Recognition of a ChrR-like cupin by a designed minibinder

A histidine on a β-strand near the N terminus marked the binding site on this target, a ChrR-like cupin domain-containing protein from Gammaproteobacteria. Its ring could both donate and accept hydrogen bonds, and it offered a flat face to nonpolar neighbors. The binder was a 73-residue miniprotein. All structures and binding effects described here were computed, and none was measured.

Target sequence: MINMDVSEKLVIHTASEDWQASPAKGVWRKPLEREAAETGLVTSIVKYEAGSRFSEHSHPLGEEIFVLEGVFSDEDGDYPAGTYIRNPPGSKHSPFSEQGCTLFVKLNQFDKKDQTTVRVDTLNTPWATGHWWTRGDAASWL

Starting binder sequence: REPSFFPPGATIDDAVALLDDDDPDEIRDALREAAADRGDVLVIRPLDPERGRARELVVKADGDSDRFAVILL

This is the structural model for those sequences.
């Protein structure tokens, strides 16, 4: 269990967190949240050194990735910094990074019925209609 | 369900408004500290037990001290 008491606010400067080894050589993690269950929620910063890859695996309750730096890749394409990725429950991929990348990753947060796949280049896309427009400022005109 | 995000160029006030936290000065201070450390990625989970699933604001400075890339997941 890491930081799973939601009655507590979290403010984490991840630069001060230590990198921890993952099962894949050249892939490192900073754990931020973790439930004890096998399919429990996980939130982490993940770093791929250049040329690193992770073997094919699946995410039973899905995955969200936000590419913070560099380029993240899988069988479906290359995702530069600023890309938001949502992979549905049960999806599989064999991720890699030729130049290296840093990611924000959340695992196992979705309902099994939610089979939505999302890819958004947040640097070149207006705010998603209806989701970020709930605030009453100039950005909410859409 | 879908994330909320700003394009590059989000201000400190944009990030504070998105969180709607009960201590906005704490959030401002964290954002200023993150802006001073170009390698830092700030992750904030606000205190809100009524929302059900925890949400995180992920903030990375966008090349200067008063602008940020921001996503709320």
């Amino acid at each position: 269990m890491i930081n799973m008491d939601v009655s507590e606010k979290l403010v984490i400067h991840t630069a001060s967190e230590d990198w921890q080894a993952s099962p894949a050589k050249g892939v490192w993690r900073k754990p931020l949240e973790r439930e004890a269950a096998e399919t429990g929620l996980v939130t982490s910063i993940v770093k791929y050194e250049a040329g690193s890859r992770f073997s094919e695996h699946s995410h039973p309750l899905g995955e969200e990735i936000f590419v913070l730096e560099g380029v993240f890749s899988d069988e479906d394409g290359d995702y530069p910094a600023g890309t938001y990725i949502r992979n549905p429950p049960g999806s599989k991929h064999s991720p890699f990074s030729e130049q290296g990348c840093t990611l924000f990753v959340k695992l196992n947060q979705f309902d099994k019925k939610d089979q939505t796949t999302v890819r958004v280049d947040t640097l070149n896309t207006p705010w998603a209609t209806g989701h970020w427009w709930t605030r009453g400022d100039a950005a909410s005109w859409l | 369900r879908e994330p909320s995000f700003f394009p590059p160029g989000a201000t400190i006030d944009d990030a504070v408004a998105l969180l709607d936290d009960d201590d906005p000065d704490e959030i401002r201070d964290a954002l200023r500290e993150a802006a001073a450390d170009r390698g830092d990625v700030l992750v904030i989970r606000p205190l809100d037990p009524e929302r059900g699933r925890a949400r995180e604001l992920v903030v990375k400075a966008d090349g200067d001290s008063d602008r940020f890339a921001v996503i709320l997941l």

In the starting model, that histidine, target H13, was surrounded by binder E33, D40 and L42. The binder's first strand paired with the target backbone at L10, I12 and T14. Its second and third strands faced target F66, Y84 and F104, and its N-terminal loop reached toward target T122 and W127. Each variant was compared with the parent sequence, meaning the best design found up to that point.

The mutation L42I, in the binder's first strand, was predicted to weaken binding. Isoleucine lay against target H13 as leucine had, but the binder shifted in the site. Branching closer to the backbone may have suited this spot less well, although the contacts offered no clear explanation. Leucine was retained.

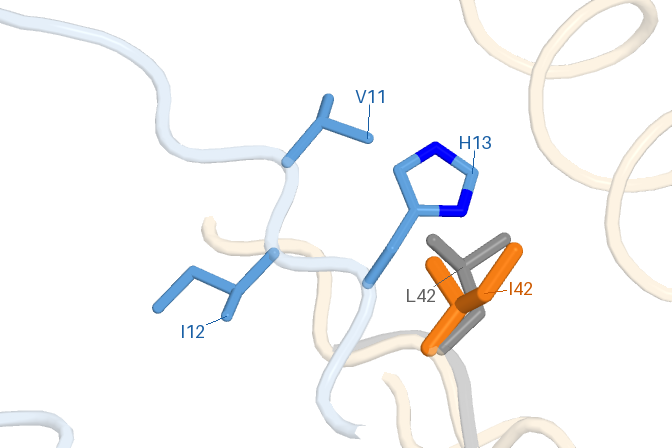
Binder mutation L42I beside target V11, I12 and H13, with the old side chain in gray, the new one in orange and target residues in blue. The close-ups each come from a single predicted structure, whose polar contacts are dashed; the text goes by what most predictions agree on, which may be fewer bonds.

With P3L/E56Q, predicted binding was improved. In the second strand, binder E56 had formed a salt bridge with target K106 while lying close to the like charge of target E33. The neutral glutamine hydrogen-bonded to both and rested against target T43 and F104, which plausibly relieved the repulsion. In the N-terminal loop, leucine kept proline's contact with target Y84, reached W141 and made a backbone hydrogen bond with G130. The two contributions could not be separated, and the pair entered the parent sequence.

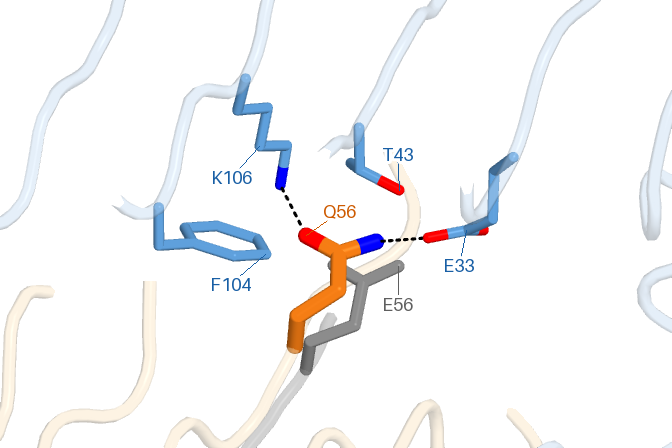
Binder mutation E56Q among target E33, T43, F104 and K106.

The modelled interaction got weaker with L3V/V43A. Valine at position 3 still met target Y84 but lost W141 and the bond to G130. In the first strand, alanine preserved the backbone pairing with target I12 while giving up the side-chain contacts with L32 and F104. Both mutations removed nonpolar surface, so either could have been responsible, and neither was kept.

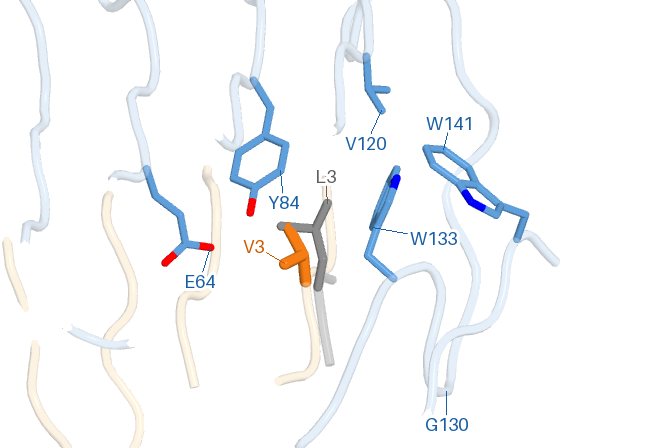
Binder mutation L3V with target E64, Y84, V120, G130, W133 and W141.

V59A was predicted to be beneficial. Neither valine nor alanine at this position in the second strand made lasting contact with the target, and binder Q56 lost its contact with target T43. The contacts therefore did not explain the gain, which may have arisen within the binder's own fold. The parent sequence took on A59.

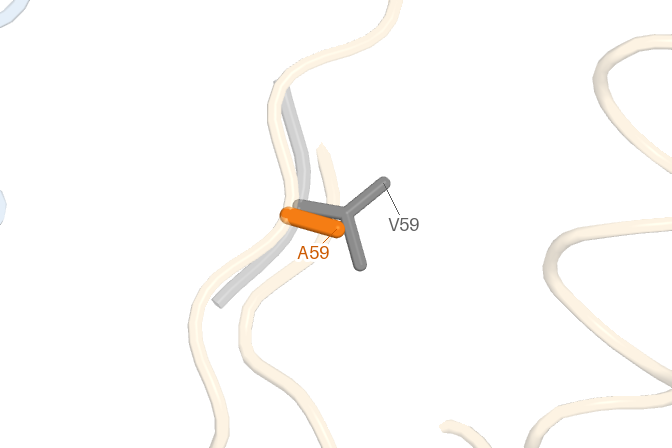
Binder mutation V59A, with no target residue near enough to be drawn.

D37N/P46T was predicted to strengthen binding and was carried forward. Loop position 37 only grazed target A15, and strand position 46 only grazed target K9, before and after the change. Elsewhere, binder V58 gained a contact with target F66, while L47 lost those with target E8 and K9. Removing a charge or freeing the strand from a proline might have helped, but the cause remained uncertain.

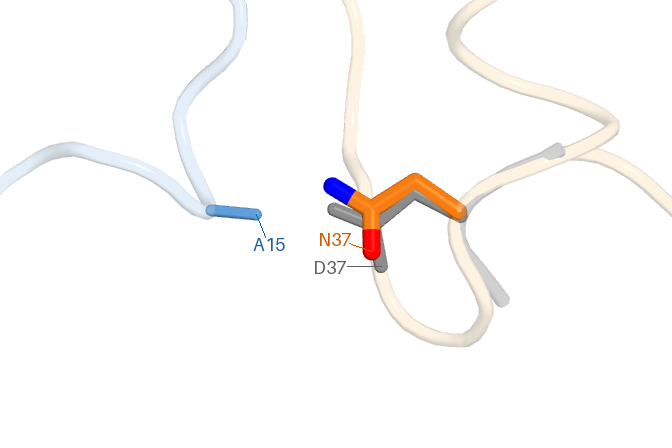
Binder mutation D37N near target A15.

For A69E/I71T, both in the third strand, predicted binding was sharply reduced. Binder I71 had rested on the ring of target F66, which the smaller, more polar threonine scarcely reached. Glutamate at position 69 lost alanine's faint contacts with target F66 and L123, and binder V58 also parted from F66. This hydrophobic patch seemed a poor setting for polar groups, and the pair was discarded.

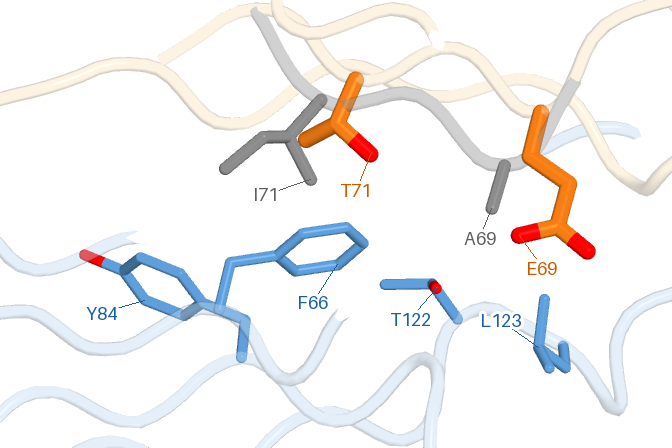
Binder mutations I71T and A69E with target F66, Y84, T122 and L123.

F5Y, in the N-terminal loop, was predicted to be neutral. Tyrosine kept phenylalanine's contacts with target V120 and T122 and extended to T125 and W127, while binder R1 lost touch with target F110. The site evidently had room for a hydroxyl group, but the wider contact brought no net advantage, and F5 stayed.

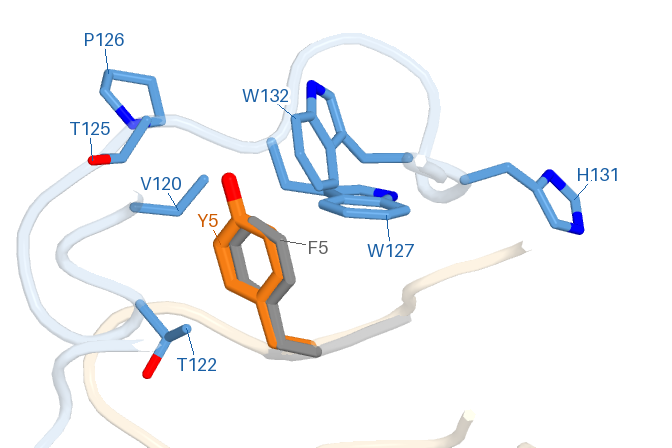
Binder mutation F5Y with target V120, T122, T125, W127 and H131.

The modelled interaction became much weaker with E26D/D40L. Aspartate in the second helix maintained the salt bridge to target K9. In the loop before the first strand, however, D40 had hydrogen-bonded to target H13 and to the backbone of T14 and A15, and leucine could make none of those bonds. Their loss was the likelier cause, although neither mutation was tested alone. The parent sequence was kept.

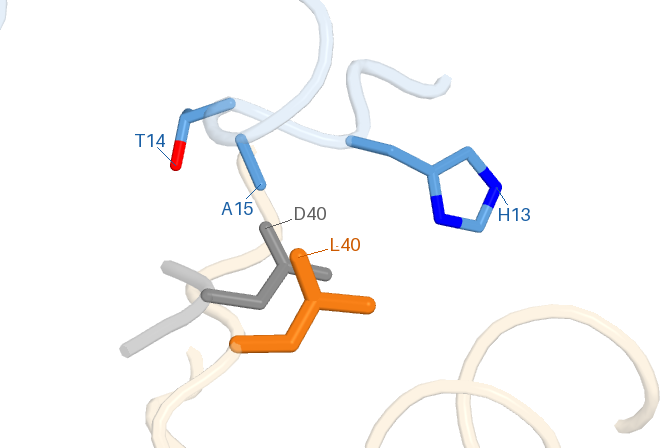
Binder mutation D40L beside target H13, T14 and A15.

A30K/A69P was predicted to be highly deleterious and was dropped. Lysine in the second helix made firmer contact with target V11 than alanine had, and proline stayed at the fringe of target F66 and L123. Yet binder V58 lost F66, and L73 lost target E64 and Y84. Proline lacks a backbone NH and may have distorted the third strand, though a cost from the bulky lysine could not be excluded.

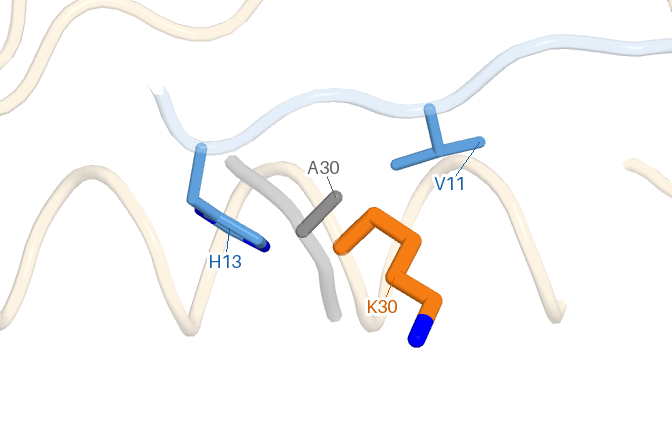
Binder mutation A30K near target V11 and H13.

Predicted binding was essentially unchanged by E33S, in the binder's second helix. Glutamate had leaned against target H13, whereas the short serine only brushed it. That contact apparently contributed little, and the parent sequence remained as it was.

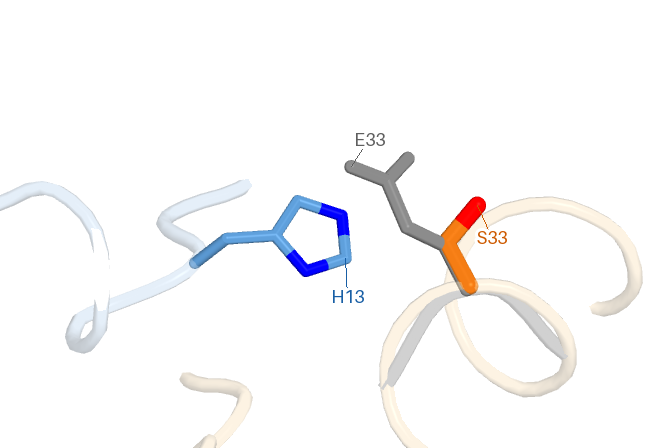
Binder mutation E33S beside target H13.

D22E/L73D was predicted to be severely damaging. Loop position 22 stayed clear of the target with either acid. At the end of the third strand, L73 had fitted against target E64, Y84 and F104, and aspartate lost all of them, while binder V58 and I71 came away from target F66. A carboxylate was probably unwelcome among aromatic rings and next to a glutamate. The variant was not retained.

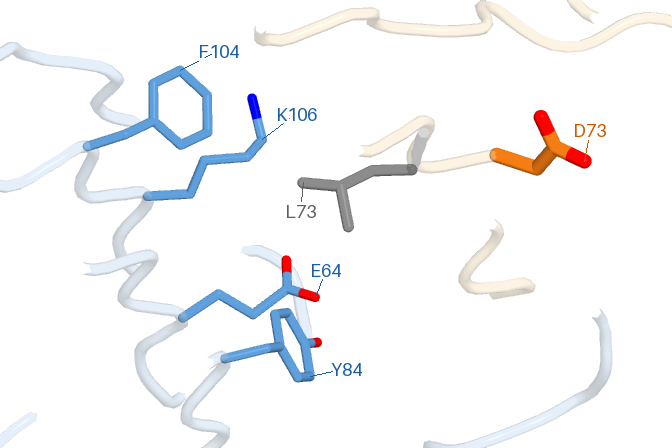
Binder mutation L73D with target E64, Y84, F104 and K106.

L47A/V58K was predicted to weaken binding greatly. Position 47, in the first strand, was peripheral with either residue. Binder V58 had contacted target F66 and F104, whereas the lysine lay against W132 and W141 in a shifted pose, and binder R1 lost its salt bridge to target E64. The cost of burying a charge between phenylalanines may have driven the rearrangement. Both mutations were set aside.

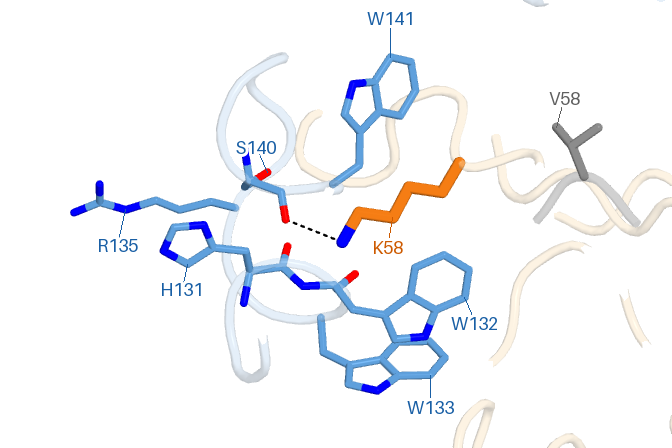
Binder mutation V58K with target W132, W133, R135 and W141, the old binder being laid onto the new pose.

E33K/A34S, in the second helix, was predicted to be tolerated without bringing a gain, and it was not adopted. Lysine leaned on target H13 as glutamate had, and serine remained as marginal to that ring as alanine. Together with E33S, this suggested that the charge at binder position 33 mattered little.

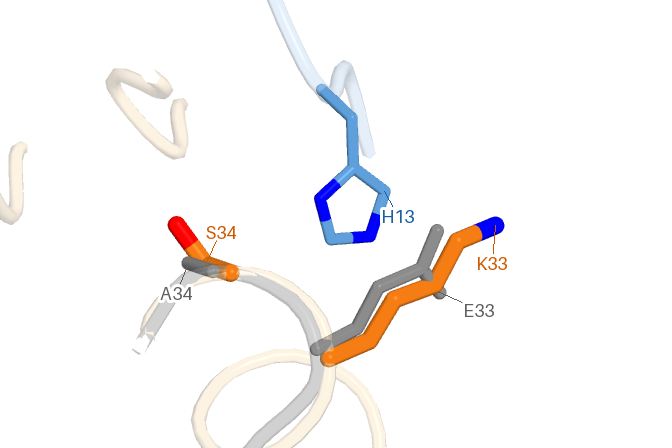
Binder mutations E33K and A34S near target H13.

With R1M, predicted binding was reduced. The binder's N-terminal arginine had formed a salt bridge with target E64 and lain against F110. Methionine instead met target R86 and V118, and binder V58 and L73 lost their contacts with target F66 and E64, respectively. Nonpolar contact seemed an inadequate substitute for the ion pair, and R1 stayed.

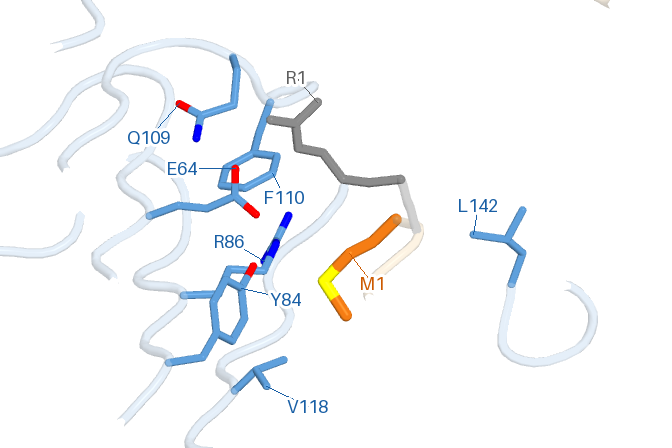
Binder mutation R1M with target E64, R86, F110 and V118.

F5P/I44P was predicted to be strongly deleterious and was rejected. Binder F5 had contacted target V120 and T122, and I44 had contacted V11, but the variant could not be placed reliably, so its new contacts were unknown. A proline within the first strand could have disrupted the sheet, while the other removed an aromatic ring from the N-terminal loop.

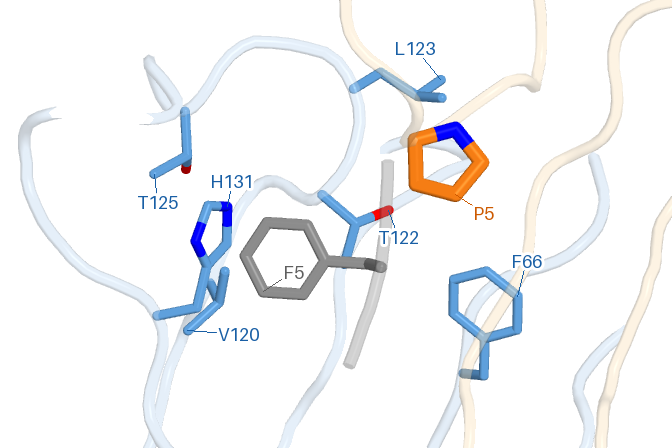
Binder mutation F5P with target V120, T122, L123 and T125, the variant being laid onto the earlier design's pose.

R1D made the modelled interaction weaker. The contacts with target E64 and F110 disappeared, and the aspartate lay near the like charge of target D137. Since a neutral and an acidic replacement had both fallen short, the long cationic side chain appeared useful here, and arginine was kept.

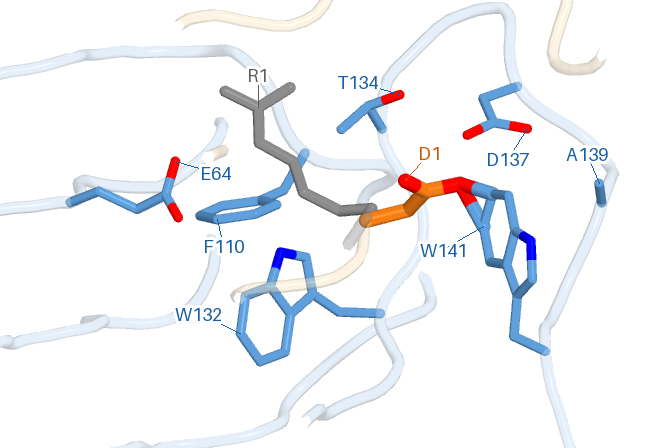
Binder mutation R1D with target E64, F110, W132 and D137.

P7H/D22G was predicted to be damaging. In the N-terminal loop, proline had rested against target L123 and T125, whereas histidine met W127 instead. Position 22 again made no lasting contact. Both mutations could have loosened the binder's loops, so the loss could not be assigned to either, and the parent sequence stood.

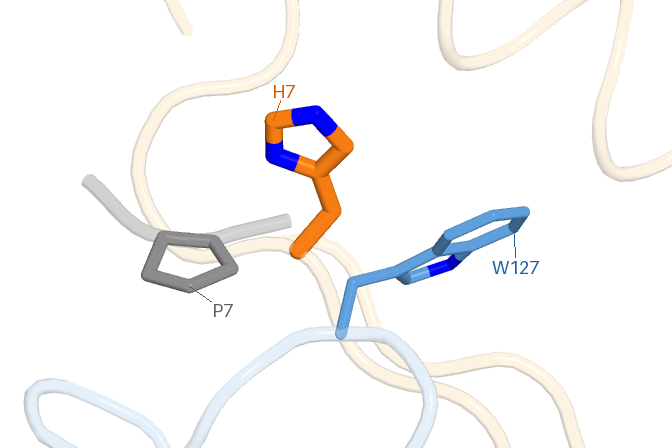
Binder mutation P7H near target W127, the old binder being laid onto the new pose.

L3Q was predicted to weaken binding and was not kept. Leucine had sat against the ring of target Y84, while glutamine only skimmed it and nearby residues such as E64 and W133. Binder R1 also lost target F110. A nonpolar side chain seemed better suited to this aromatic surface than an amide.

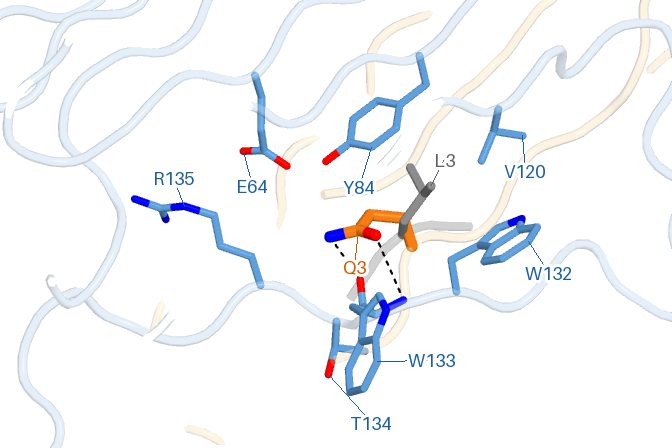
Binder mutation L3Q with target E64, Y84, V120, W132 and W133.

Predicted binding was reduced with F6L/V41N, which was left out. Loop position 6 made only glancing contact with target T122 and W127 in either form. In the first strand, asparagine preserved valine's backbone bonds with target T14 and its contact with L68. A polar amide beside that leucine, with less preference for a strand, may have been the cost. Binder V58 also lost target F66, but that contact had lapsed in many variants and was a doubtful explanation.

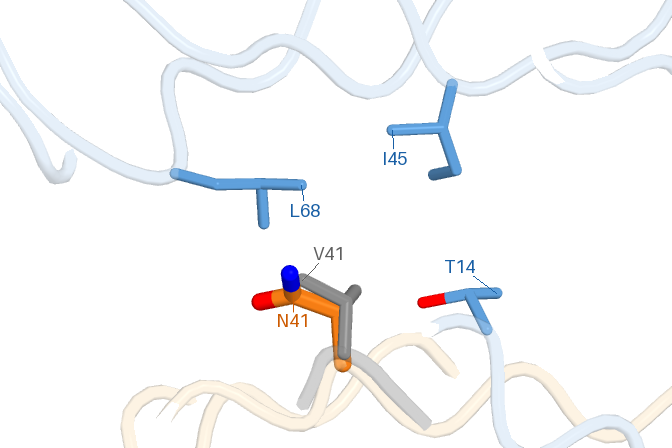
Binder mutation V41N with target T14, I45 and L68.

The best design overall carried P3L/D37N/P46T/E56Q/V59A. Its predicted binding was greatly improved over the start, and its interface was modelled with confidence.

Final binder sequence: RELSFFPPGATIDDAVALLDDDDPDEIRDALREAAANRGDVLVIRTLDPERGRARQLVAKADGDSDRFAVILL

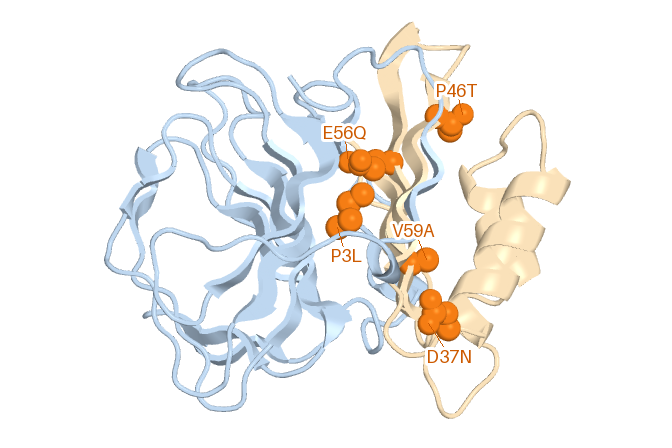
The final complex, with the target in pale blue, the binder in pale orange and the side chains that differ from the start as orange spheres.

The predictions favored a binder that paired an unbroken strand, positions 41 to 45, with target L10 to T14. That strand carried nonpolar side chains at 41 to 44, with leucine preferred to isoleucine at 42. It was flanked by D40, which hydrogen-bonded to target H13 and the adjoining backbone, and by R45, which was never varied. They also favored hydrophobic V58, I71 and L73 against target F66, Y84 and F104, with a small alanine at 69, although the evidence for these came from paired mutations.

Around that core, the preferred residues were arginine at binder position 1 for target E64, leucine at 3 for Y84, an aromatic ring at 5 for V120 and T122, and glutamine at 56 between target E33 and K106. Binder position 33 was permissive, and the gains with A59 and N37/T46 had no clear basis in direct contacts. The changes to avoid, according to the predictions, were charged or polar groups on the aromatic patch, loss of the hydrogen bonds from D40, and new prolines within the binder's strands.